Biochemist: The target is a topoisomerase from Candidatus Thermoplasmatota, possibly a single domain of it.

Target sequence: MNIEESLDVVEQTIQELIIRNHTIPIIVEGKKDKISLQNLGIKGEIIIYNKGKSLTDFCDWIAKSNAEVIILTDWDRRGGMLCHRMMELFNGRVAYDTAFREIFAKHTMIKTVEGMDSWLQTMNKMIDQ

Starting binder: MSSKEEREIKKEIREIIGDLAFIVWQLERAKAAAEAEAASGGSGFSEETIEALSKAIEETKKIISSLKGLL

Structural biologist: The structures and binding effects, however plausible, are all computed rather than measured.

Biochemist: What does R14H/I17L, in the binder's first helix, do?

Structural biologist: It is expected to reduce affinity sharply. In the starting design, our reference, R14 only grazes target I3 and E4, and I17 grazes target I127. The mutant has no reliable docking position. Such light contacts don't explain the loss, and neither edit can be singled out.

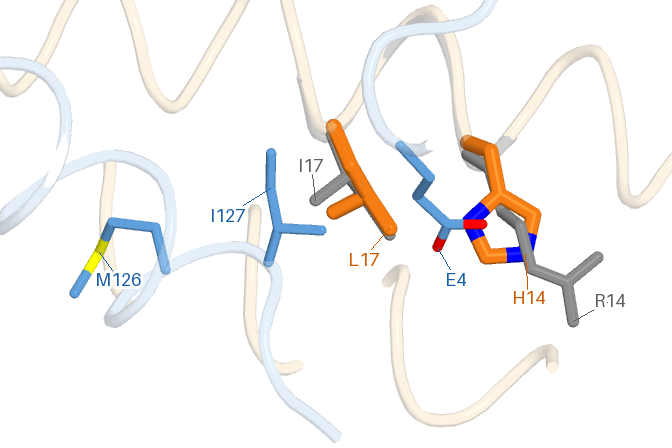
R14H/I17L overlaid on the earlier pose near target E4, M126 and I127, with old side chains gray, new ones orange and target residues blue. Dashes in these pictures mark polar contacts in a single prediction; a bond that most other predictions lack is treated as absent in the text.

Biochemist: And A21S, in the same helix?

Structural biologist: A large drop in affinity is expected. Binder A21 nestles against target M123, M126 and I127, whereas the serine mutant cannot be placed with confidence. Burying a hydroxyl among those greasy side chains is probably costly.

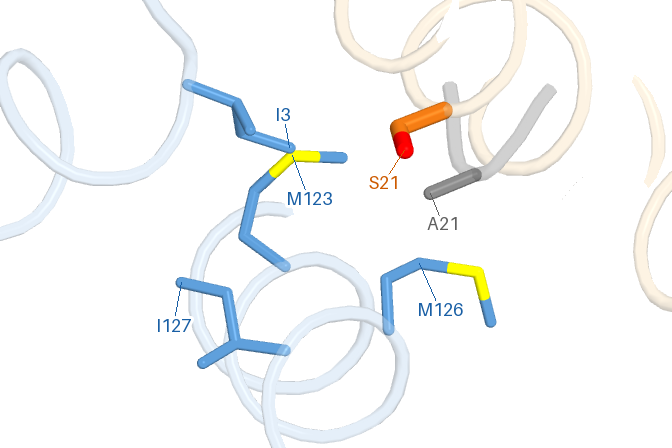
A21S with target I3, M123, M126 and I127.

Biochemist: What about K61A, in the second helix?

Structural biologist: That is expected to enhance affinity, and the mutant becomes the reference. Binder K61 rests on target M126 but puts its positive charge near target K125. Alanine only brushes M126, so relief from repulsion seems to outweigh the lost packing.

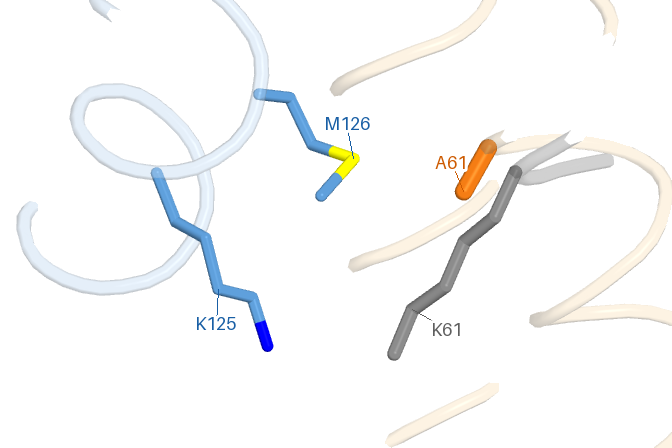
K61A with target K125 and M126.

Biochemist: How does W25I fare, in the first helix?

Structural biologist: It is expected to reduce affinity greatly. The binder's tryptophan lies across target I110, S118, W119 and T122 and hydrogen-bonds to S118. With isoleucine, no convincing complex emerges, presumably because it can neither cover that surface nor make the bond.

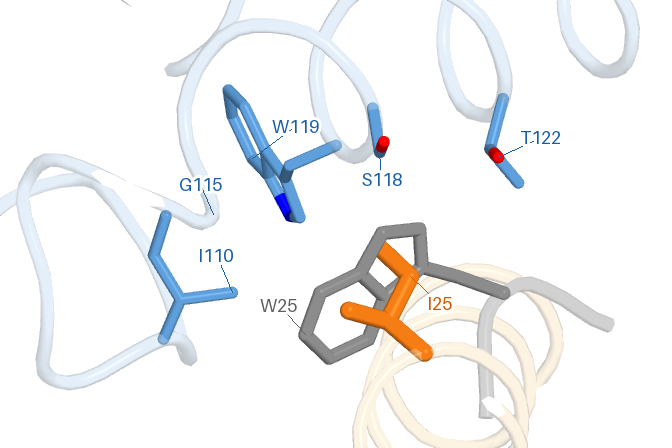
W25I with target I110, G115, S118, W119 and T122.

Biochemist: What happens with F22Y, a turn earlier?

Structural biologist: Affinity is expected to fall. Binder F22 sits against target M109 and W119, while tyrosine keeps only M109. The added hydroxyl may shift the ring away from its aromatic partner.

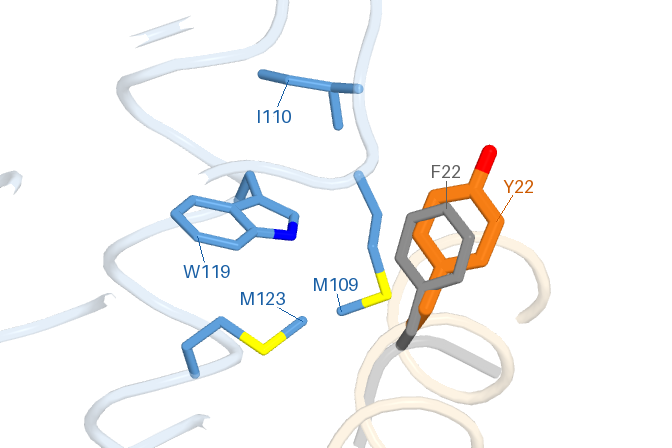
F22Y with target M109, I110, W119 and M123.

Biochemist: And the combination F22Y/E28K?

Structural biologist: The pair is expected to reduce affinity severely, and its placement is uncertain. In the reference, binder E28 touches and hydrogen-bonds to target T122 and forms a salt bridge with target K125. F22Y alone is milder, so E28K appears to add harm, plausibly by turning attraction to K125 into repulsion.

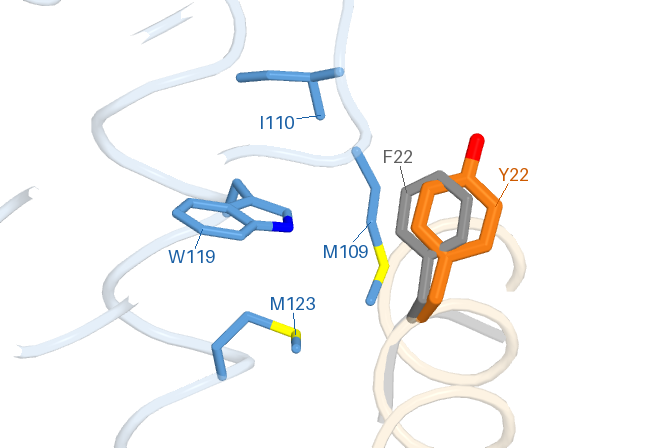
The F22Y edit overlaid on the earlier pose, with target M109, I110, W119 and M123.

Biochemist: What does I23T do, also in the first helix?

Structural biologist: It is expected to enhance affinity greatly, so it joins K61A in the reference. Neither isoleucine nor threonine holds a lasting contact with the target here. Elsewhere, binder R29 gains a salt bridge to target E114. The effect may be indirect, but the contacts don't establish why it is so large.

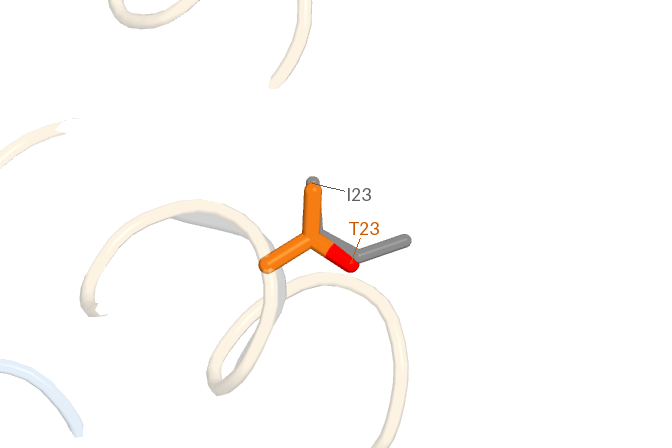
I23T, with no target residue close enough to draw.

Biochemist: How about E15F/K68G, one edit in each helix?

Structural biologist: Much lower affinity is expected, with no dependable binding geometry. Binder E15 merely skims target M1, but K68 hydrogen-bonds to the backbone of target M126 and I127 and leans on Q129. Glycine cannot make those side-chain contacts and may loosen the helix, though E15F could contribute too.

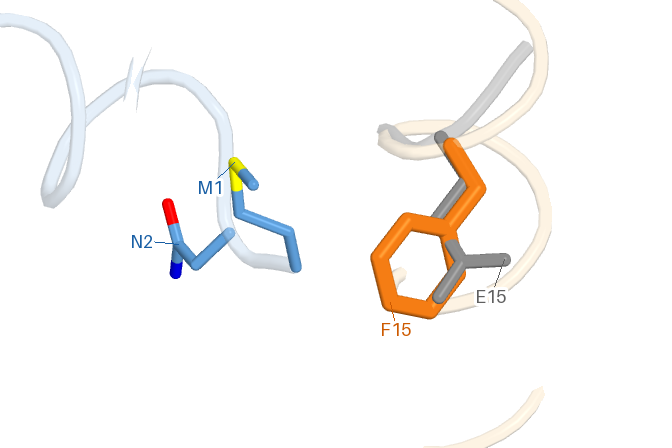
The E15F edit overlaid on the earlier pose, with target M1 and N2.

Biochemist: What is the outcome for V24Y/R29N, in the first helix?

Structural biologist: These are expected to reduce affinity substantially. Binder Y24 meets target T122 and M126 as valine does, while N29 gives up the bridge to target E114. Binder K68 gains packing with target I127, but E28 loses its packing with T122, and A61 with M126. The bulky ring may push the surfaces apart, although the edits aren't separated.

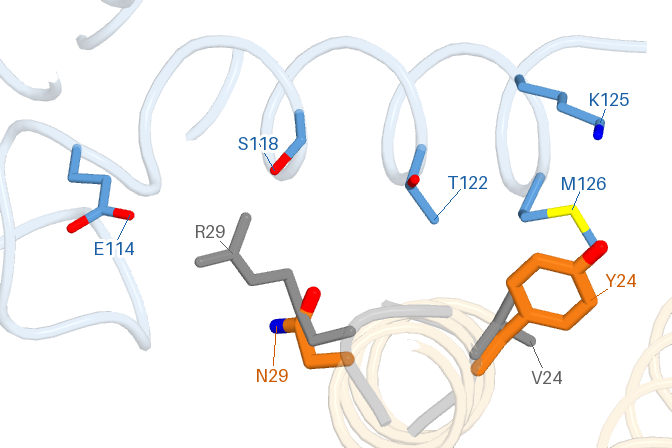
V24Y/R29N with target E114, S118, T122, K125 and M126.

Biochemist: And R29D/I64L, across both helices?

Structural biologist: Expected affinity falls steeply, and the mutant has no trustworthy pose. Aspartate would put a negative charge where binder R29 pairs with target E114. Leucine changes the branching of binder I64, which rests on target M126. Either could be responsible.

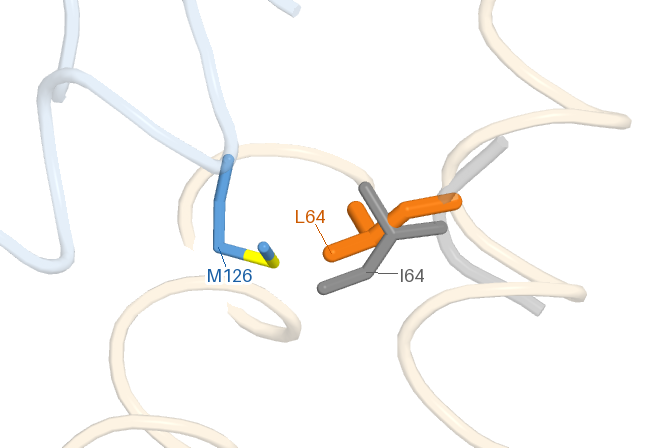
The I64L edit with target M126.

Biochemist: What about G42A, in the binder's loop?

Structural biologist: It is expected to leave affinity about the same, so the reference stands. Neither residue engages the target consistently. Binder K68 loses its packing with target Q129, apparently at little cost.

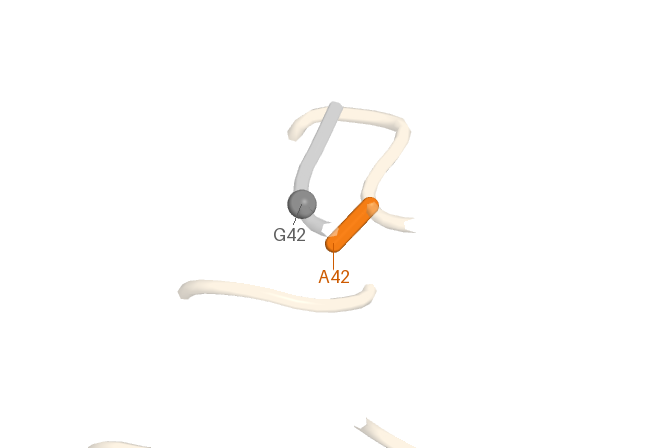
G42A, with no target residue near enough to show.

Biochemist: How does F22G/W25Y do, in the first helix?

Structural biologist: It is expected to reduce affinity heavily. Binder G22 loses target W119 and only brushes M109 and M123. Y25 reaches the same target residues as tryptophan but lacks the hydrogen bond to S118, and the bridge from binder R29 to target E114 disappears. Thinner hydrophobic coverage is a likely cause, with each edit's share unknown.

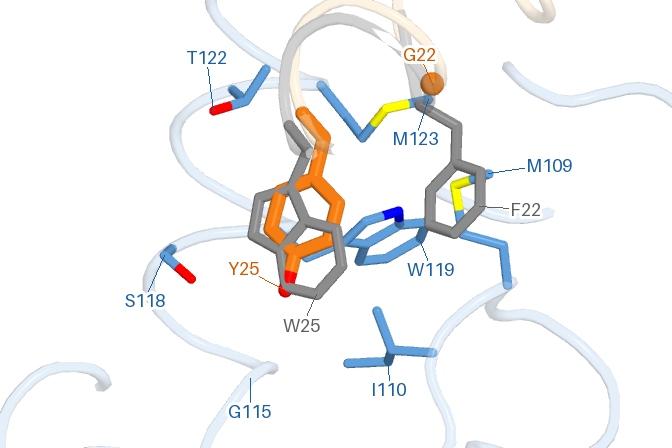
F22G/W25Y with target M109, I110, G115, S118, W119, T122 and M123.

Biochemist: And S65T, in the second helix?

Structural biologist: Little change in affinity is expected, and it isn't kept. Neither side chain makes a persistent target contact, so the extra methyl group probably has little to act on.

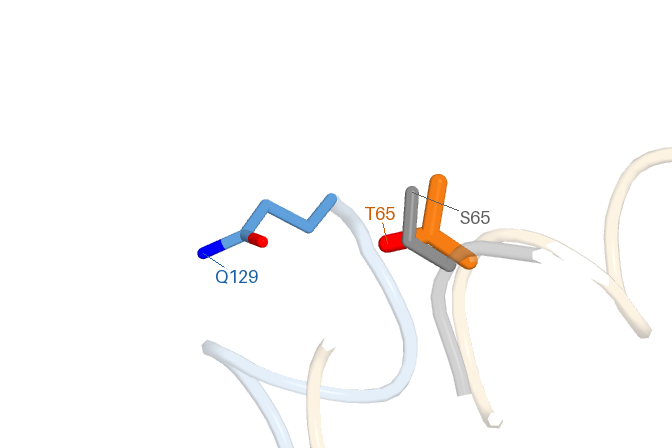
S65T with target Q129.

Biochemist: What does S43G do, in the loop?

Structural biologist: Expected affinity is essentially unchanged, and the reference stays. Neither residue holds on to the target. The bridge between binder R29 and target E114 vanishes, which suggests it contributes little.

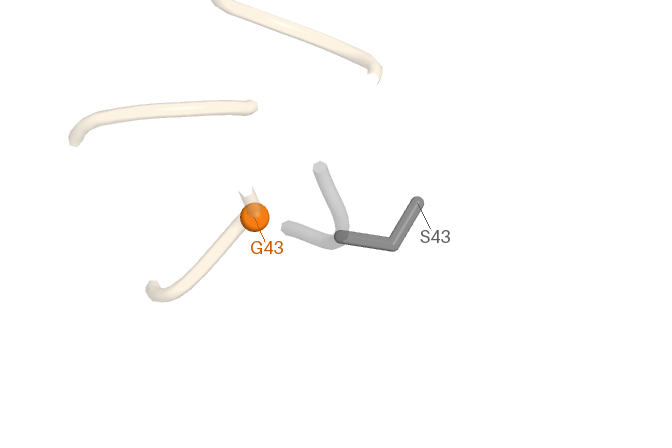
S43G, with no target residue within drawing range.

Biochemist: What about W25L/E47Q, one in each helix?

Structural biologist: Together they are expected to reduce affinity drastically, leaving no credible docked arrangement. Binder E47 has no stable target contact to lose, whereas leucine cannot match W25's broad ring or its bond to target S118. Given W25I, I suspect W25L, though it isn't isolated.

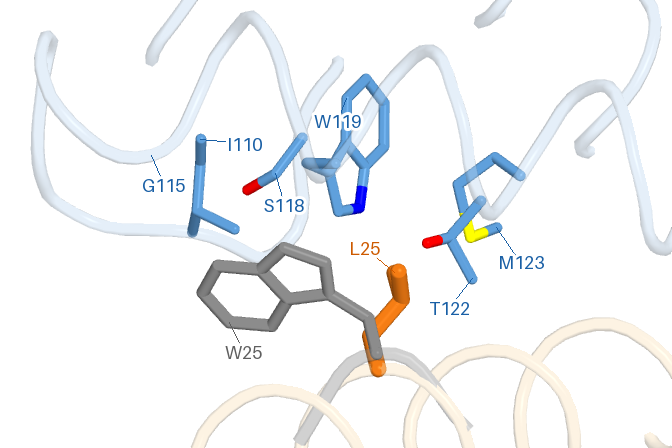
The W25L edit overlaid on the earlier pose, with target I110, G115, S118, W119, T122 and M123.

Biochemist: And F22T/R29Y, in the first helix?

Structural biologist: A major loss of affinity is expected. Binder T22 keeps target M109 but trades packing against W119 for a hydrogen bond to it, and Y29 has no lasting partner in place of target E114. Binder E28 and K68 also lose packing with target T122 and Q129, respectively. As with F22Y, lost packing against W119 may matter, but both edits could contribute.

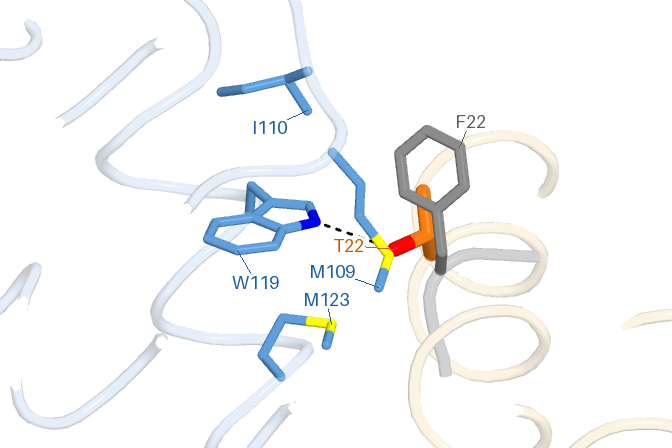
The F22T edit with target M109, I110, W119 and M123.

Biochemist: How does K68I fare, near the end of the second helix?

Structural biologist: It is expected to reduce affinity sharply, and the binder's position becomes uncertain. Isoleucine has no amino group to replace the lysine's bonds to the backbone of target M126 and I127. Those bonds probably anchor this end of the binder, which also fits the mutant containing K68G.

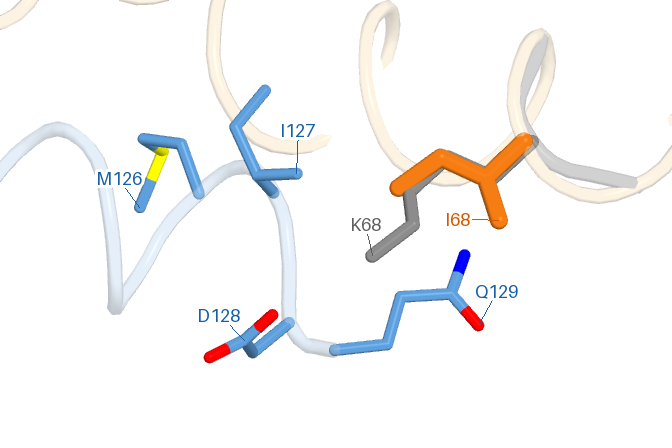
K68I overlaid on the earlier pose, with target M126, I127, D128 and Q129.

Biochemist: What happens with G18A/R29Q, in the first helix?

Structural biologist: This mutant is expected to enhance affinity and becomes the reference. Binder G18 only skims target I3, M109, M123 and I127, while alanine settles against I3. Q29 gives up the E114 bridge and just brushes target S118, and binder K68 gains packing with target I127. Alanine may fill a small gap and steady the helix, but the credit belongs to the pair.

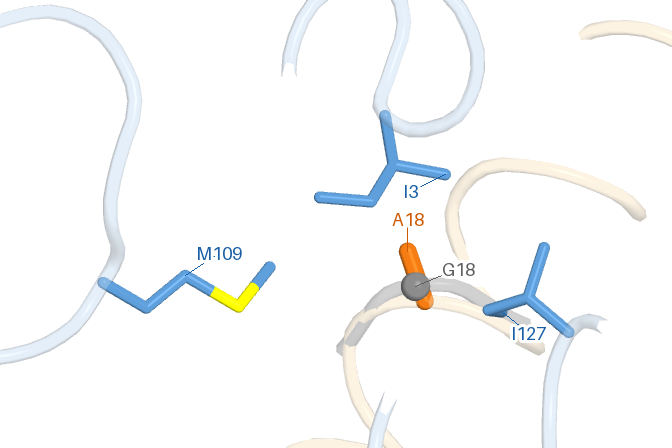
The G18A edit with target I3, M109 and I127.

Biochemist: Which design is best overall?

Structural biologist: The one carrying G18A/I23T/R29Q/K61A. Its interface is modelled with confidence, and its affinity is expected to be far higher than the starting binder's.

Final binder: MSSKEEREIKKEIREIIADLAFTVWQLEQAKAAAEAEAASGGSGFSEETIEALSKAIEETAKIISSLKGLL

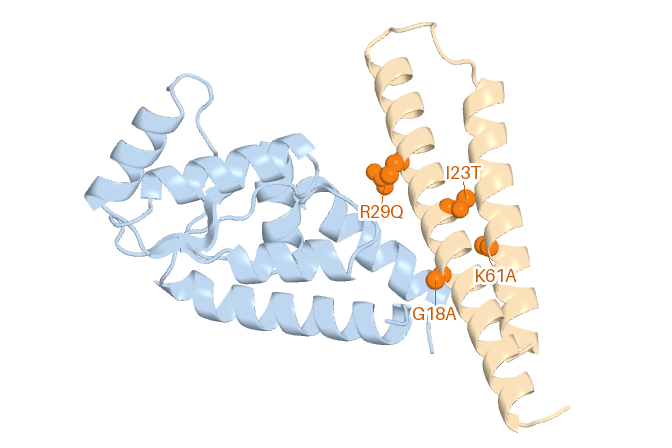
The final complex, with the target pale blue, the binder pale orange and side chains that differ from the start as orange spheres.

Biochemist: So what does this target want from a binder?

Structural biologist: The predictions favor close hydrophobic packing with a few well-placed polar groups. On the binder's first helix, that means a small nonpolar A21 against target M123, M126 and I127, F22 against M109 and W119, and W25 spanning I110, S118, W119 and T122 while bonding to S118. Binder V24 covers target T122 and M126, and E28 bonds to T122. On the second helix, A61 and I64 meet target M126, and K68 supplies an amino group to its backbone. The predictions also favor threonine at binder position 23, for unclear reasons, and A18 together with Q29.

They disfavor positive charge near target K125, a hydroxyl at binder position 21 or 22, smaller replacements for W25 and loss of the lysine at 68. Bulk at 24 and edits at 14, 17 and 64 warrant caution, though that evidence comes only from paired edits. The salt bridge to target E114 looks dispensable, and small edits at binder positions 42, 43 and 65 make little predicted difference.